# Recognition of a PIN Domain by a Nanobody: A Stepwise Case Study

The target was a PIN domain-containing protein from Campylobacterales, and the binder was a nanobody of 121 residues. PIN domains are best known as nucleases that cut RNA.

Target sequence: MKTIYLLDTNIISYLADPNSPYRDKIKKKLLSLSEDDIVSVSIITLYELSYGLNTFDGASENKYIFEDGLMFIREYLDIYSLDIAEVDIFGILKSEYKESTGIAKTAIKKKDLDFLILATAINHNAVLVSNDTIFSKIAQTSPNLKYENWTK

Starting nanobody sequence: QVQLQESGGGLEQPGGSLRLSCATSGVPFRDYNIGWYRQAPGKQRELVATFMWQGRTKYADFVEGRFTISRDNAKNTVYLQMNGLRPEDTAVYYCHAVEALTTPRDGPDYWGQGTQVTVSS

Residues are numbered sequentially along each chain. Every structure and every outcome below was computed, not measured at the bench, so whether any of these designs really binds is unknown.

The site on the target combined three kinds of surface. Two helices supplied a greasy patch, with L30, L31 and F72 beside the ring of Y76, and strand residue V39 lay close by. A loop, S34 to D37, carried the acidic residues E35, D36 and D37 and exposed backbone groups. Further along the second helix, D68 and M71 formed a mixed edge.

In the starting model, W53 of the binder's CDR2 and L101 of its CDR3 covered the greasy patch. Q54 in CDR2 hydrogen-bonded through its side chain to the backbone of S34 and D37, while the framework residue R71 paired with E35. R56 and K58, also in CDR2, formed salt bridges with D78 and E75. N33 in CDR1 hydrogen-bonded to Y76. Each step below changed the running best, the most favorable design found up to that point.

## 1. D31F

The first substitution, D31F, put an aromatic ring in CDR1 in place of a small acid. It scored below the starting design, which remained the running best. D31 had only grazed the target's L31, whereas F31 lay firmly against it. A greasy contact was gained, yet the prediction worsened, and the contacts do not explain why.

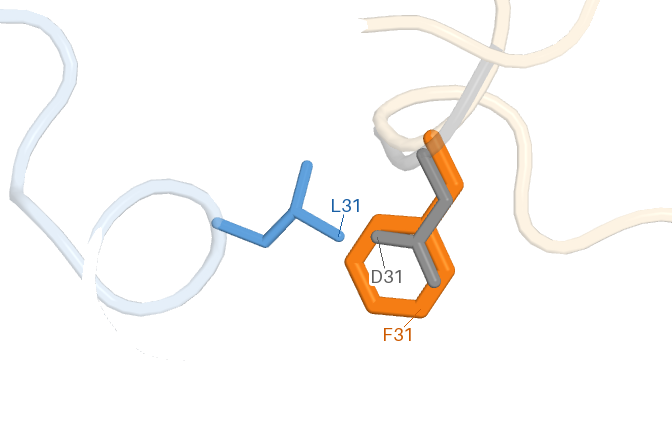
Close-up of D31F beside target residue L31, with the old side chain in gray, the new one in orange and the target in blue. Dashes in these pictures mark polar contacts in a single prediction; the text follows the consensus of the predictions, so the two can differ.

## 2. G55R

G55R replaced a CDR2 glycine, which has no side chain, with a long, positively charged one. It was predicted to improve binding and became the running best. G55 had made no lasting contact with the target. R55 formed salt bridges with E35 and D36 and lay along E35, while the neighboring R30 gained a side-chain hydrogen bond to the backbone of L33. The likely reason is charge: a positive group now faced an acidic loop.

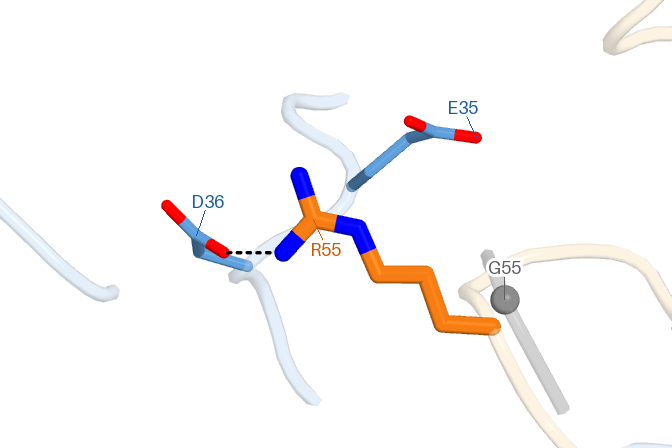
Close-up of G55R beside target residues E35 and D36.

## 3. R105Y

In CDR3, R105Y exchanged a charged side chain for an aromatic, neutral one. Predicted binding was essentially unchanged, and the running best stayed in place. R105 had paired with E67 and D68 and rested against Y64; Y105 held no lasting contact, and E99 also lost its packing against K27. Since so much was lost at no visible cost, those salt bridges probably contributed little in this model.

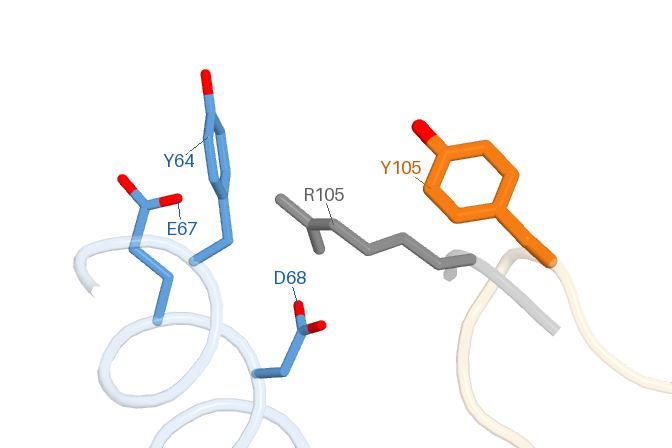
Close-up of R105Y beside target residues Y64, E67 and D68.

## 4. R30L/D31L/N33Y/L101T

Four substitutions came together: R30L, D31L and N33Y in CDR1, and L101T in CDR3. The combination was predicted to be strongly harmful and was set aside. In the running best, R30 reached the backbone of L33 and lay on E35, N33 hydrogen-bonded to Y76, and L101 sat among K27, L30, L31, F72 and Y76, with its own backbone bonded to Y76. The model could not place the altered binder with confidence, so its new contacts cannot be read. Replacing leucine with the smaller, more polar threonine in a greasy patch may have hurt, but the four effects cannot be separated.

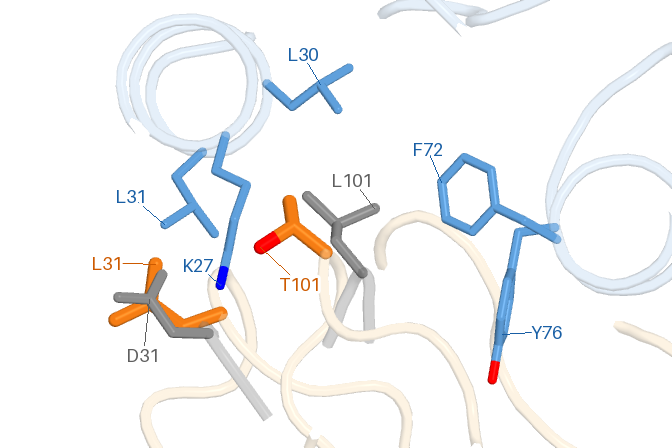
Close-up of L101T and D31L near target residues K27, L30, L31, F72 and Y76.

## 5. P104A

P104A trimmed a CDR3 proline to a methyl group. The modelled interaction came out about as strong as before, and the running best was kept. P104 had rested against M71, and A104 made no lasting contact with the target. That small patch of packing was apparently dispensable here.

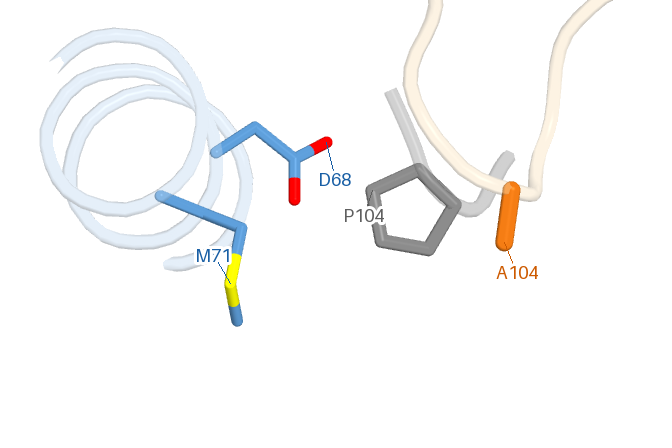
Close-up of P104A near target residues D68 and M71.

## 6. N33Q/A100G/L101F/D106E

This step joined N33Q in CDR1 with three CDR3 substitutions, A100G, L101F and D106E. It scored far below the running best and was not carried forward. Many local contacts survived: Q33 still hydrogen-bonded to Y76, F101 still covered L30, L31, F72 and Y76 and kept its backbone bond to Y76, and E106 paired with both R23 and K27. G100, like A100, only skimmed the target. The marked loss was at W53, which no longer packed against L30, V39 or Y76. One inference is that the bulkier side chains shifted the binder and pulled the tryptophan from its place, though no single substitution can be blamed.

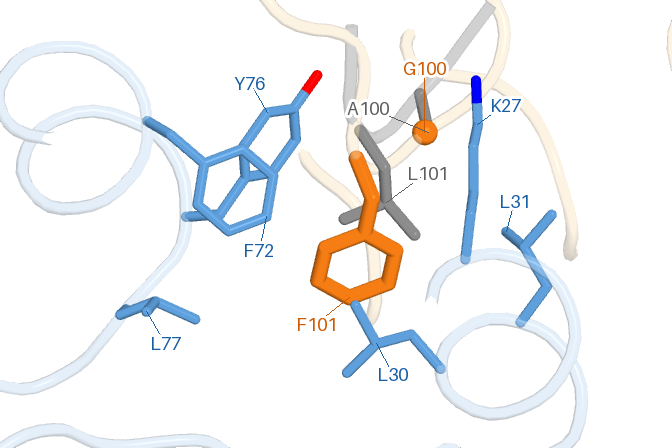
Close-up of L101F and A100G near target residues K27, L30, L31, F72, Y76 and L77.

## 7. D106Q

D106Q, near the end of CDR3, removed a negative charge while keeping a polar side chain. It was predicted to be harmless, neither better nor worse, so the running best did not change. D106 had formed a salt bridge with R23, and Q106 replaced it with a hydrogen bond to the same residue. The charge itself seems to have counted for little at this edge of the site.

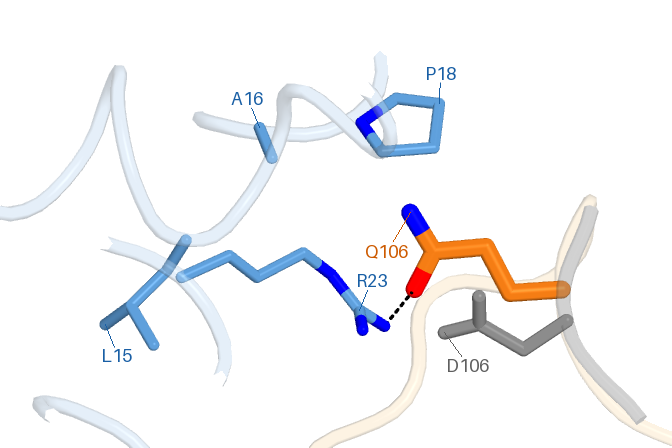
Close-up of D106Q near target residue R23, with L15, A16 and P18 also drawn.

## 8. T103L

T103L gave CDR3 a larger and fully greasy side chain. The design scored above the running best and replaced it. T103 had touched only D68, while L103 spread over D68, M71 and F72. Several peripheral contacts disappeared: E99 against K27, R105 against Y64, and the salt bridge between D106 and R23. The extra greasy contact with M71 and F72 probably outweighed them.

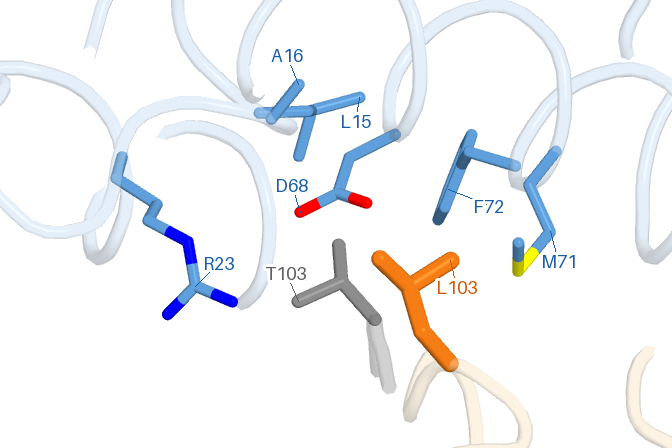
Close-up of T103L near target residues D68, M71 and F72, with L15, A16 and R23 also drawn.

## 9. D31L

D31L returned to the CDR1 position of the first step, this time with an aliphatic side chain. The score barely moved, and the running best was retained. D31 had only brushed L31; L31 of the binder packed against L31 of the target, and R30 added a side-chain hydrogen bond to that residue's backbone. As with phenylalanine, more contact here brought no predicted benefit.

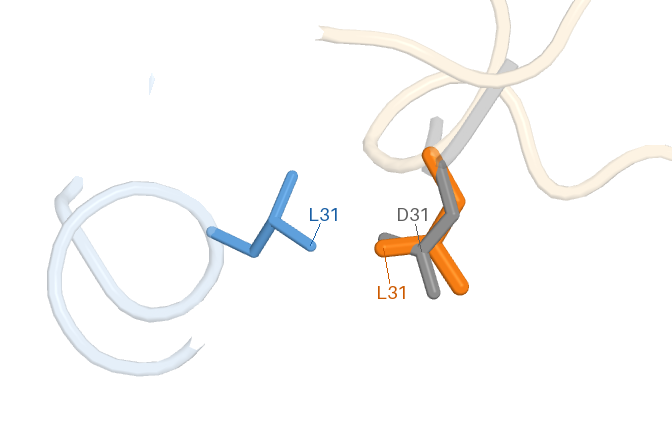
Close-up of D31L beside target residue L31.

## 10. Q54K

Q54K swapped a neutral amide in CDR2 for a longer, positively charged side chain. It was predicted to impair binding severely and was dropped. Q54 had hydrogen-bonded to the backbone of both S34 and D37 and lain against E35. K54 kept only the bond to S34 and packed against D37. Elsewhere, W53 lost its hydrogen bond to the backbone of L30, R30 left E35, and L103 left M71. Positive charge near an acidic loop was evidently not enough; the amide's paired hydrogen bonds may have mattered more.

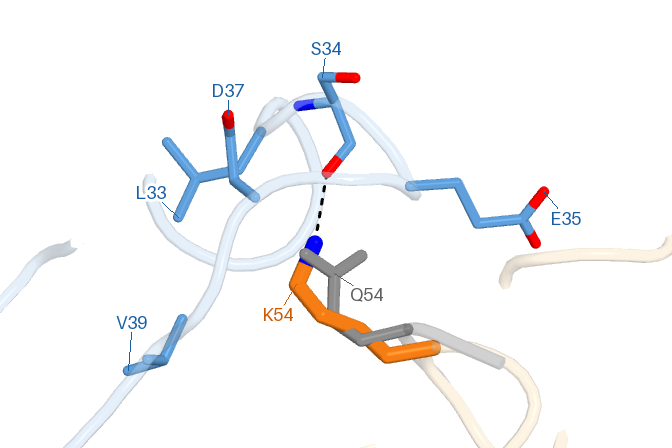
Close-up of Q54K near target residues L33, S34, E35, D37 and V39.

## 11. W53F

W53F kept an aromatic ring in CDR2 but made it smaller and removed its hydrogen-bonding group. The modelled interaction became far weaker, and the running best stood. W53 had covered L30, V39 and Y76 and hydrogen-bonded to the backbone of L30. F53 still touched all three, and L31 as well, but the hydrogen bond was gone. The smaller ring probably filled the greasy patch less completely.

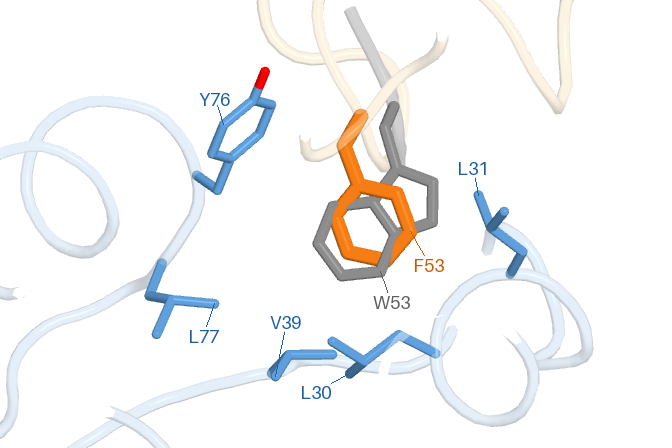
Close-up of W53F near target residues L30, L31, V39, Y76 and L77.

## 12. V98T

V98T made a side chain at the start of CDR3 more polar with little change in size. It had no appreciable predicted effect, and the running best was unchanged. Neither V98 nor T98 held a lasting contact with the target, which fits the flat result.

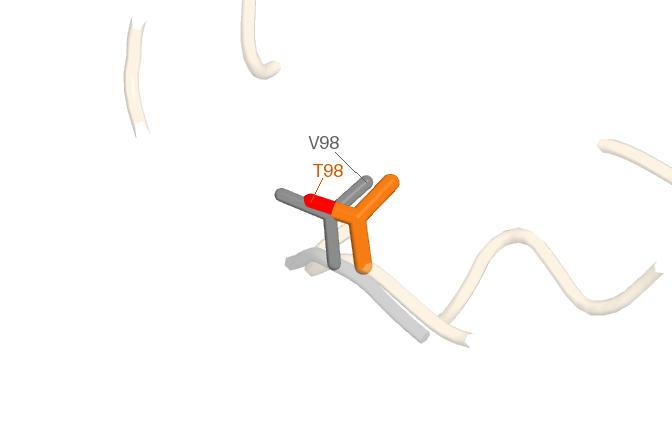
Close-up of V98T, where no target residue lies near enough to be drawn.

## 13. N33D/Q54K/R55G/L103T

Four substitutions were made at once: N33D in CDR1, Q54K and R55G in CDR2, and L103T in CDR3. Together they were predicted to diminish binding, and the running best was kept. D33 still hydrogen-bonded to Y76, and K54 this time reached the backbone of S34, E35 and D37. G55, however, lost the salt bridges to E35 and D36, and T103 lost M71 and F72. W53 also gave up its bond to the backbone of L30. Undoing the gains of steps 2 and 8 plausibly contributed, but the shares of the four cannot be told apart.

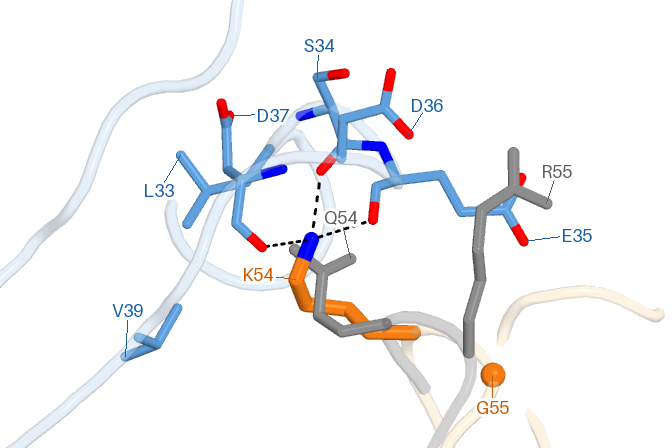
Close-up of Q54K and R55G near target residues L33, S34, E35, D36, D37 and V39.

## 14. Q54H

Q54H tested an aromatic, hydrogen-bonding ring at the same CDR2 position. The result fell below the running best, which was retained. H54 preserved the contacts of Q54: hydrogen bonds to the backbone of S34 and D37, and packing on E35. The losses lay elsewhere, with R30 leaving E35 and L103 leaving M71, as they had with K54. The contacts at position 54 itself do not account for the decline.

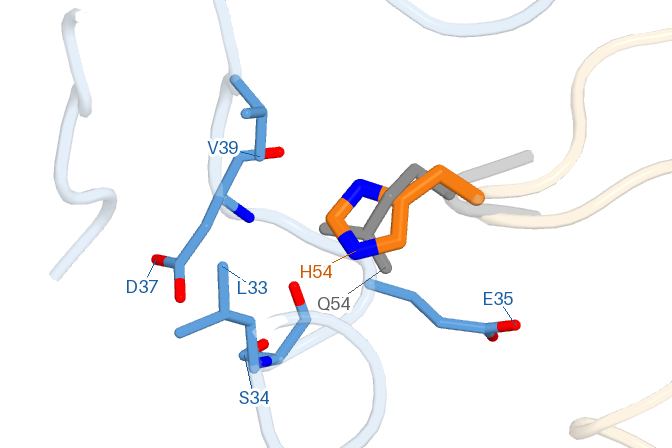
Close-up of Q54H near target residues L33, S34, E35, D37 and V39.

## 15. D31R

D31R reversed the charge at the CDR1 position already visited twice. Predicted binding held level, and the substitution was not adopted. R31, like D31, merely skimmed L31. The neighboring R30 formed side-chain hydrogen bonds to the backbone of L31 and S32 but stopped packing on E35. With so little contact at position 31, its charge probably had little to act on.

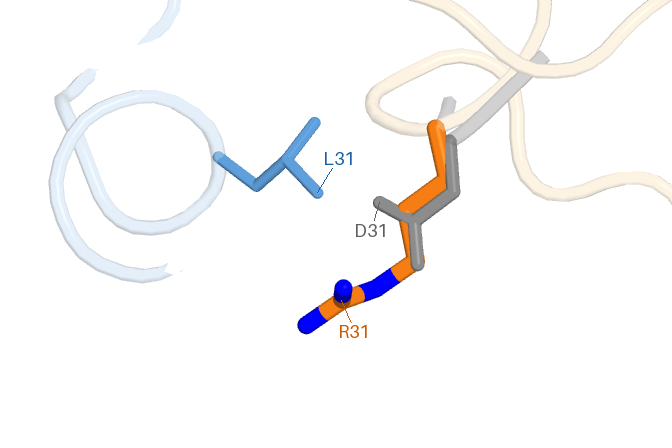
Close-up of D31R beside target residue L31.

## 16. F29L/I34V/V98T/R105K

This step combined F29L and I34V in CDR1 with V98T and R105K in CDR3. The set was predicted to boost binding and became the running best. Positions 29, 34 and 98 made no lasting contact with the target before or after. R105 had only grazed M71, while K105 packed against it and formed a salt bridge with D68. W53 lost its hydrogen bond to the backbone of L30 but kept its packing. The new salt bridge is a plausible source of the gain, yet R105K was never tried alone; only V98T was, without effect.

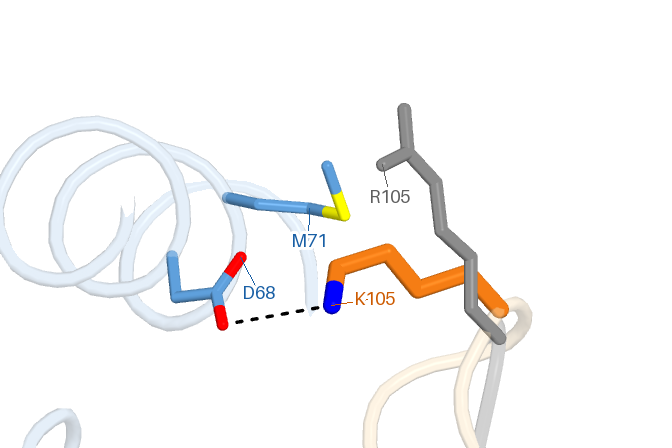
Close-up of R105K beside target residues D68 and M71.

## 17. L101P

L101P placed a rigid, more compact side chain at the center of CDR3. It was predicted to be harmful, and the running best stayed as it was. L101 had covered K27, L30, L31, F72 and Y76, with its backbone bonded to Y76. P101 lost both K27 and the backbone bond, and K105 lost its packing on M71. Those losses probably explain the weaker prediction.

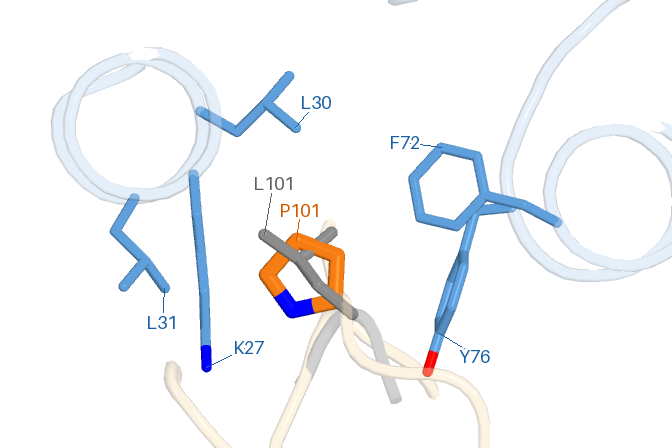
Close-up of L101P near target residues K27, L30, L31, F72 and Y76.

## The final design

The design from step 16 was therefore the overall best. It differed from the start by F29L, I34V, G55R, V98T, T103L and R105K, and was predicted to bind far better than the starting nanobody, with a confidently modelled interface.

Final nanobody sequence: QVQLQESGGGLEQPGGSLRLSCATSGVPLRDYNVGWYRQAPGKQRELVATFMWQRRTKYADFVEGRFTISRDNAKNTVYLQMNGLRPEDTAVYYCHATEALTLPKDGPDYWGQGTQVTVSS

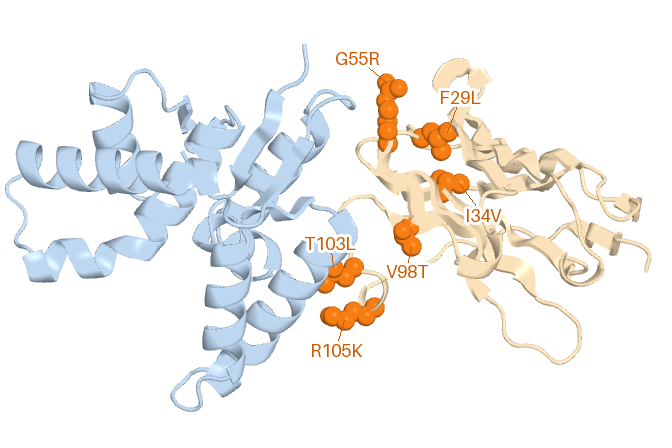
The whole final complex, with the target in pale blue, the binder in pale orange and the side chains that differ from the start as orange spheres.

## What this target wants from a binder

The predictions favor a large greasy core. Position 53 wants tryptophan, since even phenylalanine cost a great deal. Position 101 wants leucine over the patch formed by L30, L31, F72 and Y76: proline alone was harmful, while threonine and phenylalanine appeared only in losing combinations. Position 103 also favors leucine, which reaches M71 and F72.

Around that core, the predictions favor side chains matched to the acidic loop. Arginine at 55 suits E35 and D36, but positive charge is no universal remedy: at 54, glutamine outperformed both lysine and histidine. Lysine at 105 may help by pairing with D68, though its effect was never isolated, and tyrosine cost nothing there in an earlier background. N33 is best left alone for now, because its replacements were tried only in unfavorable groups.

Other positions look more forgiving. Position 31 tolerated leucine and arginine but not phenylalanine, while P104A, D106Q and V98T made little difference. In the final model D106 sits close to D68, two like charges, so a neutral residue there would be reasonable to test again. Above all, the predictions advise against shrinking or disturbing the W53 and L101 core in exchange for extra contacts at the rim.